# Mutations in a nanobody against a STAS/SEC14 domain-containing protein

The target was a STAS/SEC14 domain-containing protein from Flavobacteriaceae.

Target sequence: MEKVYSLNFGNLIFYENYVVSIVNEGVEFKKEENDVLLQIARKHFGNIPYGFISYRMYSYSVDPMVYKESSQEENIKAIAIVSSKEVNNLSFEIEKLFFSKELQHFEQLDEAVNWIKNILDSYRPKKAI

Starting nanobody, numbered sequentially along the chain: QVQLVESGGGSVQAGGSLRLSCAASGTVSNIHDIGWFRQAPGKEREGVAALSTNSGSTYYADSVKGRFTVSLDNAKNTVYLQMNSLKPEDTALYYCAASLADVLENWEPEEIDYWGQGTQVTVSA

Here is the predicted structure of the unmutated complex.
């Protein structure tokens, strides 16, 4: 079931095994903001593997060092970035250098969701014997 | 990350007043809503009063409306609960609480991200 958290710097929209973040215009997204996201995600998902989608509807800055921190989250299996290509191609290449797991850029949200679900299928628990 | 320290609890006779304080420290700029819960012996923890740090909007439980006032001193990062016309049924352990999200329309324990240790309020008949 979907749950929405309205934060000081944006919104988090939770689905069964992925979360979509929409950061507000003009935010500096740094460690403190990422710590809030990770805290809420840990509370929501517990030990369930999940994907993270950064849906970049607005213009804001990201400190790429946050992805080093996010790489240490055992339950984050992939990060998708959704934005227009012409502005974010250089930013994406820099961010990819900092994240040690699956990180991909998409122009459309549905593409990112499908990719995330594909990756998460490999972490699906097998039926109990 | 965020620490909440309550003070101002104590004993008072019915009809009296008390003012609770909660000092917030740490990454306080991330707090969206801050306020108060209470727990009487044998009862569940219940929301009392809260406010939005962004808009100044407030929430009050029906049982305290008109008697309790929540307020915020931004310069000191301190939220207050002014409790007037106190009744024996207000006797409880009072907790300061903060949420990182907008939860004023649902000021419930499961929506809280940070809790204080609590301060006791005892109202004698």
């Amino acid at each position: 079931m979907e749950k929405v958290y309205s934060l000081n710097f944006g919104n988090l929209i939770f689905y069964e095994n992925y979360v979509v973040s929409i950061v507000n215009e003009g935010v500096e997204f740094k460690k403190e903001e990422n710590d809030v996201l990770l805290q809420i995600a840990r509370k929501h998902f517990g030990n369930i593997p999940y994907g993270f989608i950064s849906y970049r509807m607005y213009s804001y800055s990201v400190d790429p060092m946050v992805y080093k921190e996010s790489s240490q989250e055992e339950n984050i299996k992939a990060i998708a970035i959704v934005s227009s290509k012409e502005v974010n191609n250089l930013s994406f290449e820099i961010e990819k250098l900092f994240f040690s797991k699956e990180l991909q850029h998409f122009e459309q949200l549905d593409e990112a969701v499908n990719w995330i679900k594909n990756i998460l299928d490999s972490y699906r628990p097998k039926k109990a014997i | 990350q965020v620490q909440l320290v309550e003070s101002g609890g104590g004993s008072v006779q019915a009809g009296g007043s008390l003012r609770l304080s909660c000092a917030a420290s740490g990454t306080v700029s991330n707090i969206h809503d801050i306020g108060w819960f209470r727990q009487a012996p044998g009862k569940e923890r219940e929301g009392v009063a809260a406010l939005s740090t962004n808009s100044g909007s407030t929430y009050y439980a029906d049982s305290v409306k008109g008697r309790f006032t929540v307020s915020l001193d931004n310069a000191k990062n301190t939220v207050y609960l002014q409790m007037n016309s106190l009744k024996p049924e207000d006797t409880a352990l009072y907790y300061c609480a903060a949420s990182l999200a907008d939860v004023l329309e649902n000021w419930e324990p499961e929506e809280i991200d940070y809790w204080g240790q609590g301060t006791q309020v005892t109202v004698s008949a």

None of these binders was made or tested, and both the structures and the effects on binding were predicted.

## 1. H32K and E111K

In the starting binder, H32 of CDR1 lay against target L7 and N8, and E111 of CDR3 formed a salt bridge with target K3. When both became lysine, the predicted verdict for binding was severe impairment.

The design could not be placed reliably on the target and was dropped. E111K plausibly turned attraction to target K3 into repulsion, although its effect could not be separated from that of H32K.

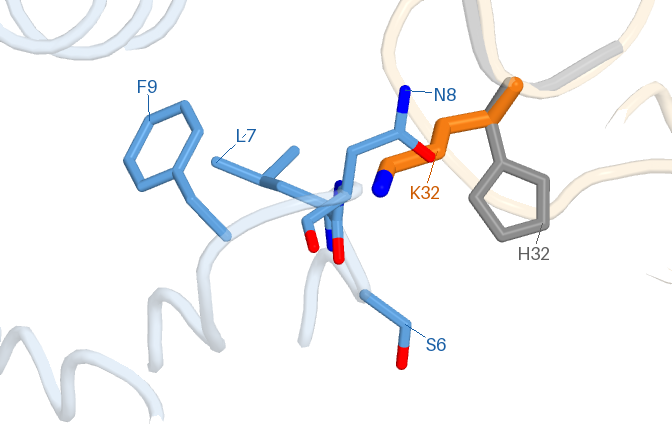
H32K overlaid on the earlier pose, with the old side chain gray, the new one orange, and target S6, L7, N8 and F9 blue. The close-ups each come from a single predicted structure, whose polar contacts are dashed; the description keeps to bonds found in a majority of the models.

## 2. I31L and L100I

Binder I31 in CDR1 hydrogen-bonded through its backbone to target N8, while L100 in CDR3 touched V36 on a target helix. The model indicated that exchanging each for its isomer greatly weakened the interface.

No dependable binding geometry emerged, and neither mutation was kept. Leucine and isoleucine differ in branching, so shape probably mattered at one or both positions.

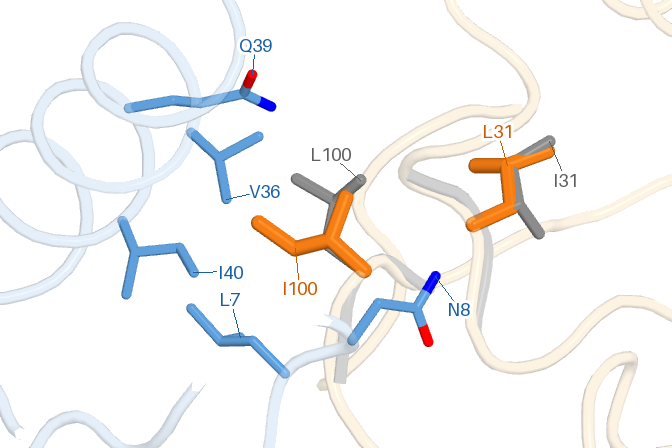
I31L and L100I overlaid on the earlier pose, near target L7, N8, V36, Q39 and I40.

## 3. H32F

Binder H32, next to target L7 and N8, was replaced on its own by phenylalanine. The mutation appeared detrimental to predicted binding, and the starting design was retained.

The modelled complex was too uncertain to explain the decline. One possibility was that a wholly nonpolar ring made a poorer neighbor for the amide of target N8.

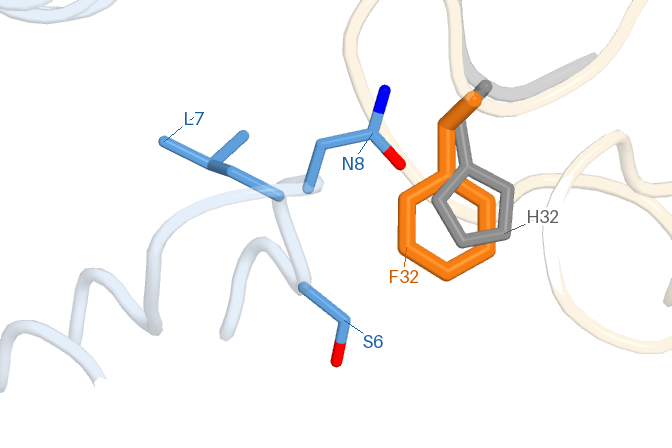
H32F beside target S6, L7 and N8.

## 4. L100I and I112V

Both mutations fell in the binder's CDR3, where L100 rested on target V36 and I112 only grazed target K43. With L100I and I112V, the complex was expected to form far less readily.

This design also lacked a trustworthy pose and was discarded. It shared L100I with design 2, casting suspicion on branching close to the backbone there, but neither design isolated that mutation.

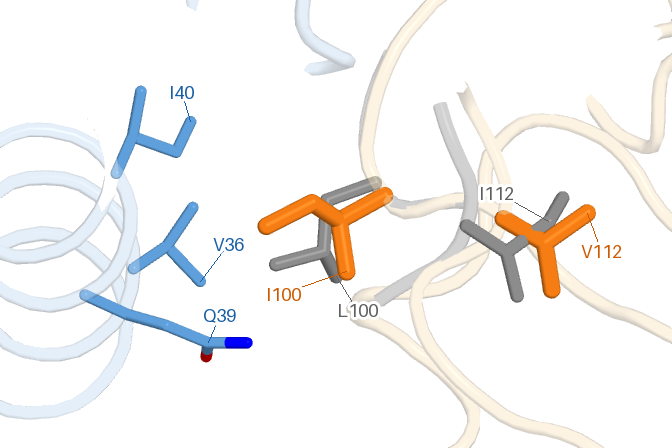
L100I and I112V with target V36, Q39 and I40.

## 5. N30F

Binder N30, a small polar CDR1 residue touching target V36, was changed to phenylalanine. The computed outcome for binding was a large improvement, making this the best design so far.

The ring kept the contact with target V36 and also reached F9 in a loop and E32 and E33 on the helix. Binder L100 shifted from target V36 to I40. The gain probably came from covering nonpolar surface between loop and helix, including the methylene groups of the glutamates.

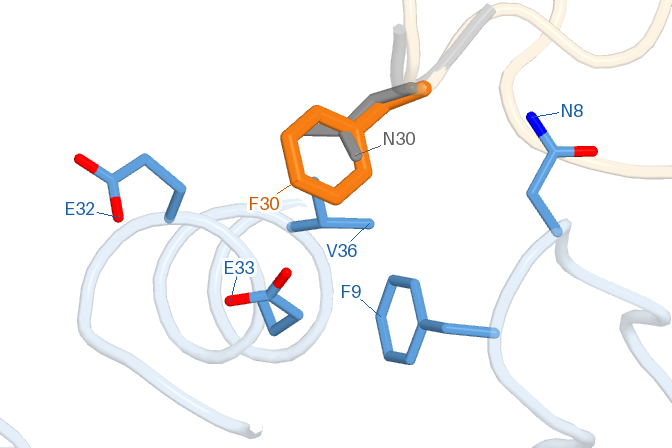
N30F among target N8, F9, E32, E33 and V36.

## 6. H32Y

With F30 in place, binder H32 contacted target N8. When tyrosine was introduced at position 32, the modelled verdict for binding was impairment, so histidine stayed.

The larger ring spanned target S6, L7 and N8, and binder L100 regained target V36. However, the backbone hydrogen bond from binder I31 to target N8 disappeared, a loss that may have outweighed the broader contact.

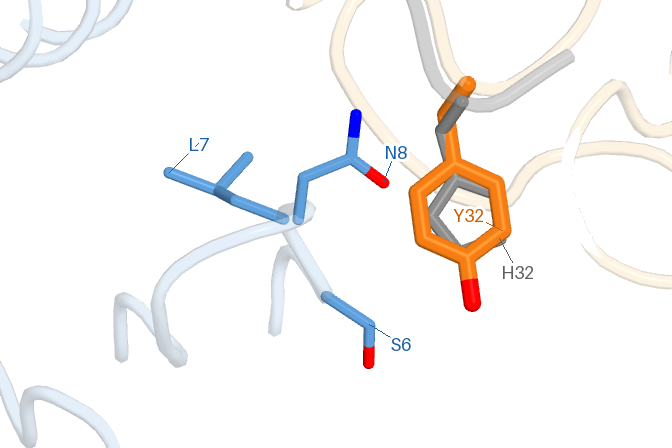
H32Y alongside target S6, L7 and N8.

## 7. L100E

Binder L100 leaned on target I40 in the best design so far. According to the model, substituting glutamate sharply weakened the interface, and the mutation was rejected.

No convincing arrangement of the two chains was found. A carboxylate facing this hydrophobic part of the helix would probably have had to shed water with little compensation.

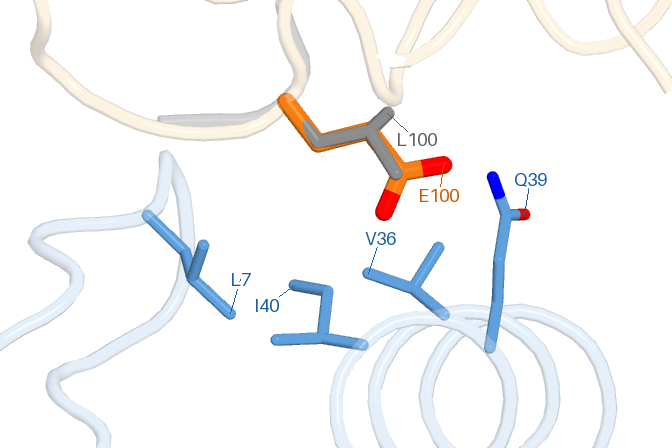
L100E overlaid on the earlier pose, near target L7, V36, Q39 and I40.

## 8. F30T and Y114Q

Binder F30 lay among target F9, E32, E33 and V36, and Y114 in CDR3 hydrogen-bonded to target Q39. Replacing them with threonine and glutamine, respectively, appeared highly detrimental to computed binding, so both rings were kept.

Binder T30 reached only target V36, and Q114 found no lasting partner. Binder T27 now touched target E32, while L100 moved from target I40 to V36. Both the lost aromatic contact and the lost hydrogen bond could have contributed.

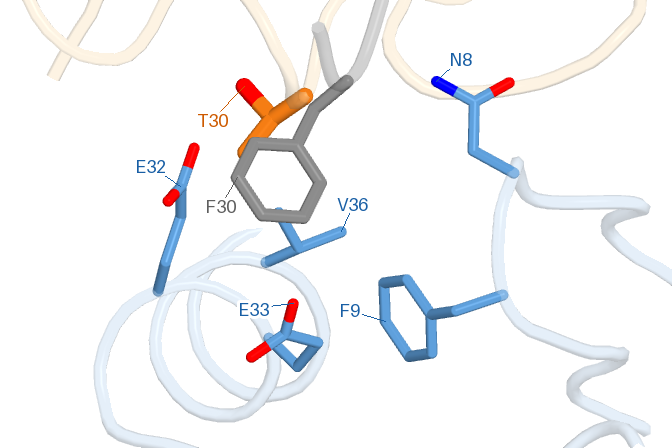
F30T with target N8, F9, E32, E33 and V36.

## 9. T27R and D113Y

Binder T27 in CDR1 had no persistent contact, whereas D113 in CDR3 formed a salt bridge with target K43. After T27R and D113Y, the complex was predicted to form more readily, and this became the best design so far.

Binder R27 paired with target D35 and lay against E32, though near the like charge of target K31. Binder Y113 traded the salt bridge for contact along target Q39, I40 and K43. Elsewhere, binder H32 reached target L7, L100 added target V36, and E111 hydrogen-bonded to target Y5. Charge pairing, wider coverage of the helix, or both could have explained the gain.

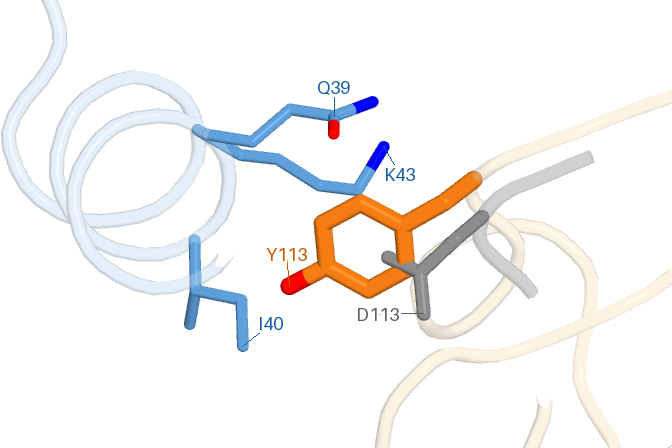
D113Y beside target Q39, I40 and K43.

## 10. A101V

Binder A101 in CDR3, which touched Y5 on the target strand, was enlarged to valine. The predicted outcome for binding was essentially no change, and alanine was retained.

Valine contacted target L7 and I40 as well as Y5. Binder D102 engaged target S6 more extensively, but E111 lost its hydrogen bond to target Y5. These gains and losses may have cancelled.

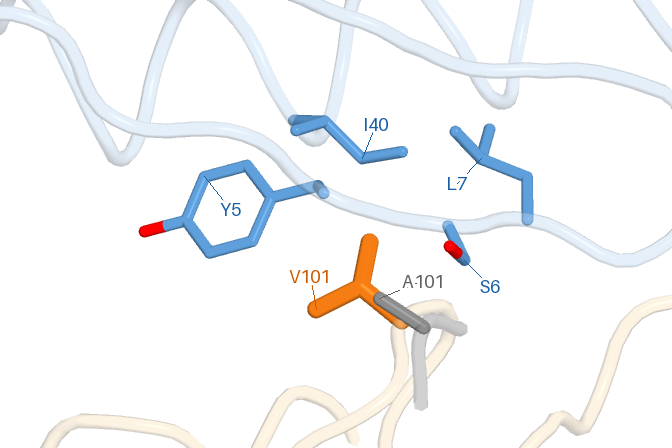
A101V among target Y5, S6, L7 and I40.

## 11. V28I and A101V

The same mutation next to target Y5 was combined with V28I in the binder's CDR1, where valine made no stable contact. With both introduced, the computed verdict for binding was little change, and neither was adopted.

Binder I28 likewise stayed out of steady contact, while V101 touched target Y5 and I40. Position 101 thus seemed to tolerate a little extra bulk without profiting from it.

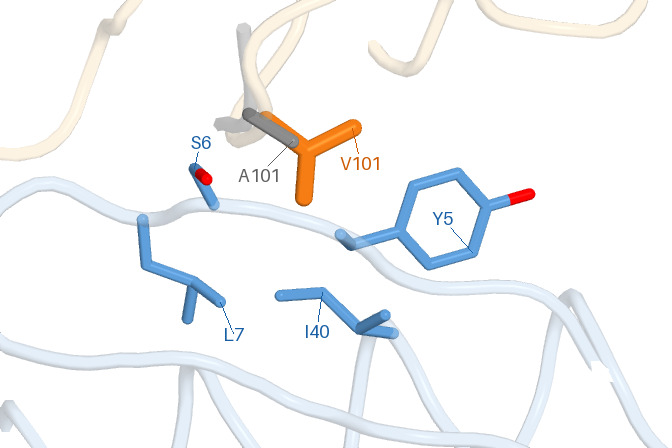
A101V in this design, with target Y5, S6, L7 and I40.

## 12. N54V and Y113D

Binder N54 in CDR2 hydrogen-bonded to target N8, and Y113 covered target Q39, I40 and K43. The model indicated that N54V together with the reversion Y113D greatly weakened the interface, and the pair was discarded.

Binder D113 recovered its salt bridge with target K43, but V54 scarcely reached target N8. The hydrogen bonds from binder I31 to target N8 and from E111 to target Y5 vanished, as did the contact of L100 with target V36. Losses at both the loop and the helix probably contributed.

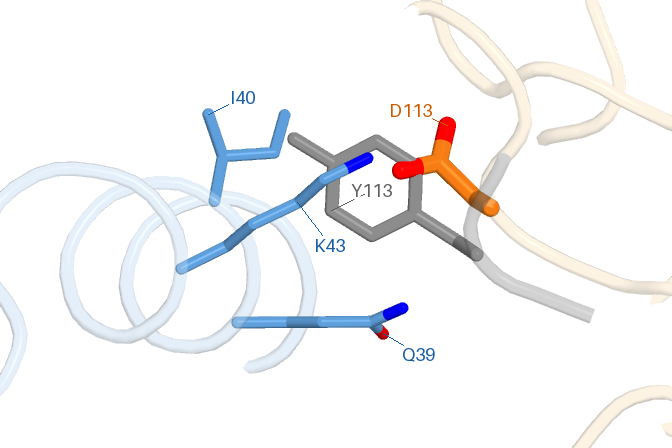
Y113D facing target Q39, I40 and K43.

## 13. F30L

Binder F30, in contact with target F9, E32, E33 and V36, became leucine. The mutation appeared strongly detrimental to modelled binding and was not kept.

Leucine held on to target E32 and V36 but missed F9 and E33. Binder R27 added contact with target D35, while E111 lost its hydrogen bond to target Y5. Hydrophobicity alone seemed insufficient: like asparagine and threonine, leucine lacked the broad ring that spanned loop and helix.

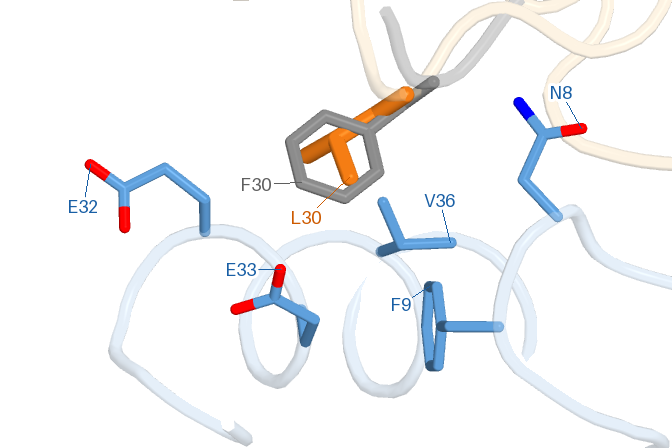
F30L among target N8, F9, E32, E33 and V36.

## 14. S29R and H32Y

In the binder's CDR1, S29 made a backbone hydrogen bond to target N8, and H32 touched target L7 and N8. With S29R and H32Y, the complex was expected to form more readily, giving a new best design so far.

Binder R29 preserved the backbone bond and added salt bridges to target E32 and E33. Binder Y32 spanned target S6, L7 and N8, this time with the I31 backbone bond intact. Since H32Y alone had been unfavorable in design 6, arginine was the likelier source of the gain, although tyrosine may have behaved differently in these altered surroundings.

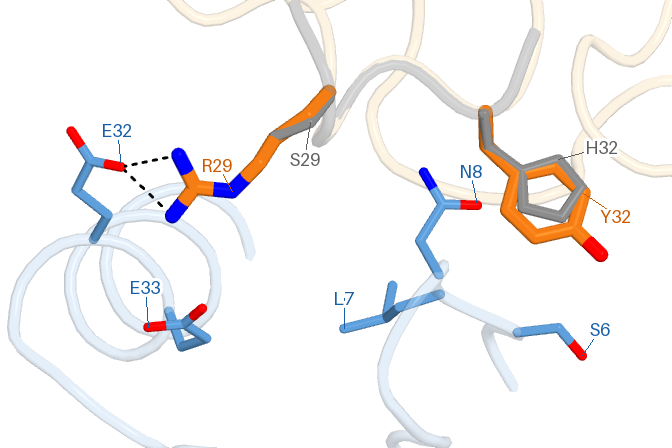
S29R and H32Y with target S6, L7, N8, E32 and E33.

## 15. V103I and E111G

Binder V103 and E111 in CDR3 both lay against target Y5, and E111 also hydrogen-bonded to it and paired with target K3. They were changed to isoleucine and glycine, respectively. The predicted outcome for binding was a decline, and neither was carried forward.

Neither new residue maintained contact with the target. Backbone hydrogen bonds appeared from binder F30 to target N8 and from E110 to target K43, but apparently did not offset the contacts lost along the strand.

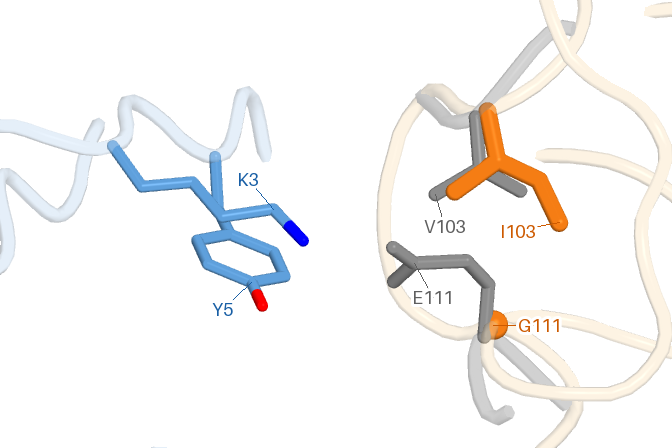
V103I and E111G near target K3 and Y5.

## 16. R27T

In the best design so far, binder R27 lay along target E32 and formed salt bridges with it and D35. When threonine was restored, the modelled verdict for binding was no appreciable change, and arginine stayed.

Threonine merely brushed target E32. The salt bridges therefore seemed dispensable, perhaps because binder R29 already engaged this acidic patch. This pointed indirectly to D113Y as the more useful mutation in design 9.

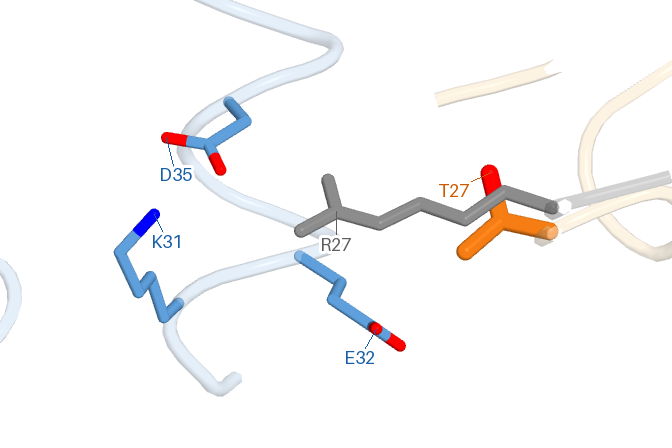
R27T beside target K31, E32 and D35.

## 17. V103L and Y113F

Binder V103 touched target Y5, and Y113 stretched across target Q39, I40 and K43. In the model, V103L with Y113F weakened the interface, and both were set aside.

Binder F113 kept the same neighbors, but L103 and E111 no longer rested on target Y5. Binder L100 lost target Q39, and the backbone hydrogen bond to target K43 passed from binder I112 to E110. As in design 15, a larger residue at position 103 may have fitted poorly, though the missing tyrosine hydroxyl could also have mattered.

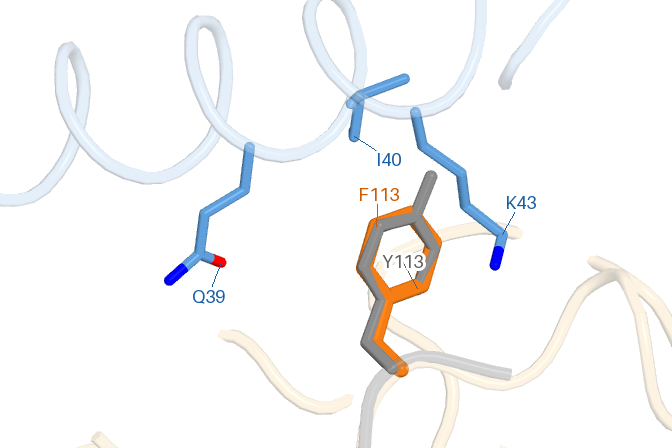
Y113F against target Q39, I40 and K43.

## The final design and the target's preferences

Design 14 was the best overall. It carried T27R, S29R, N30F, H32Y and D113Y, had a confidently modelled interface, and was predicted to bind far better than the starting nanobody.

Final sequence: QVQLVESGGGSVQAGGSLRLSCAASGRVRFIYDIGWFRQAPGKEREGVAALSTNSGSTYYADSVKGRFTVSLDNAKNTVYLQMNSLKPEDTALYYCAASLADVLENWEPEEIYYWGQGTQVTVSA

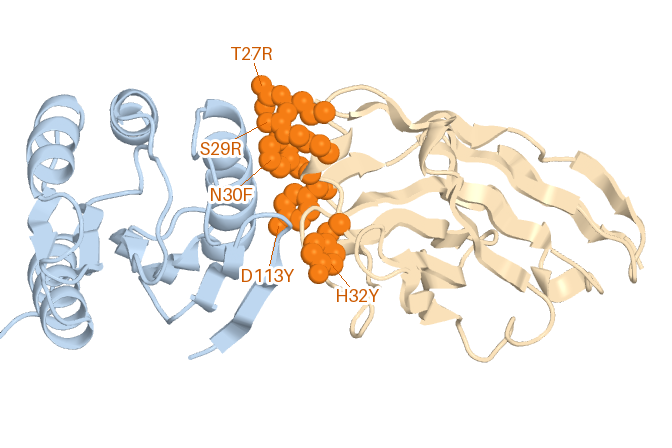
The final complex, with the target pale blue, the binder pale orange, and side chains that differ from the start as orange spheres.

The predictions most clearly favored phenylalanine at binder position 30, bridging target F9 and the helix, and leucine at 100, against target V36, Q39 and I40. With less certainty, because the mutations came in pairs, they favored tyrosine at 113 along the helix and arginine at 29 opposite target E32 and E33. They also supported keeping binder V103 and E111 on the target strand, Y114 by target Q39, and the hydrogen bonds to target N8, especially from the I31 backbone. Arginine at 27 seemed optional, and either alanine or valine served at 101.

The predictions disfavored smaller residues at binder position 30 and negative charge at 100. Designs with isoleucine at 100, larger residues at 103 or no glutamate at 111 also fared worse, always alongside another mutation. At position 32, larger rings were unfavorable as single mutations, and tyrosine was favored only in the company of R29, with the backbone bond from binder I31 to target N8 preserved.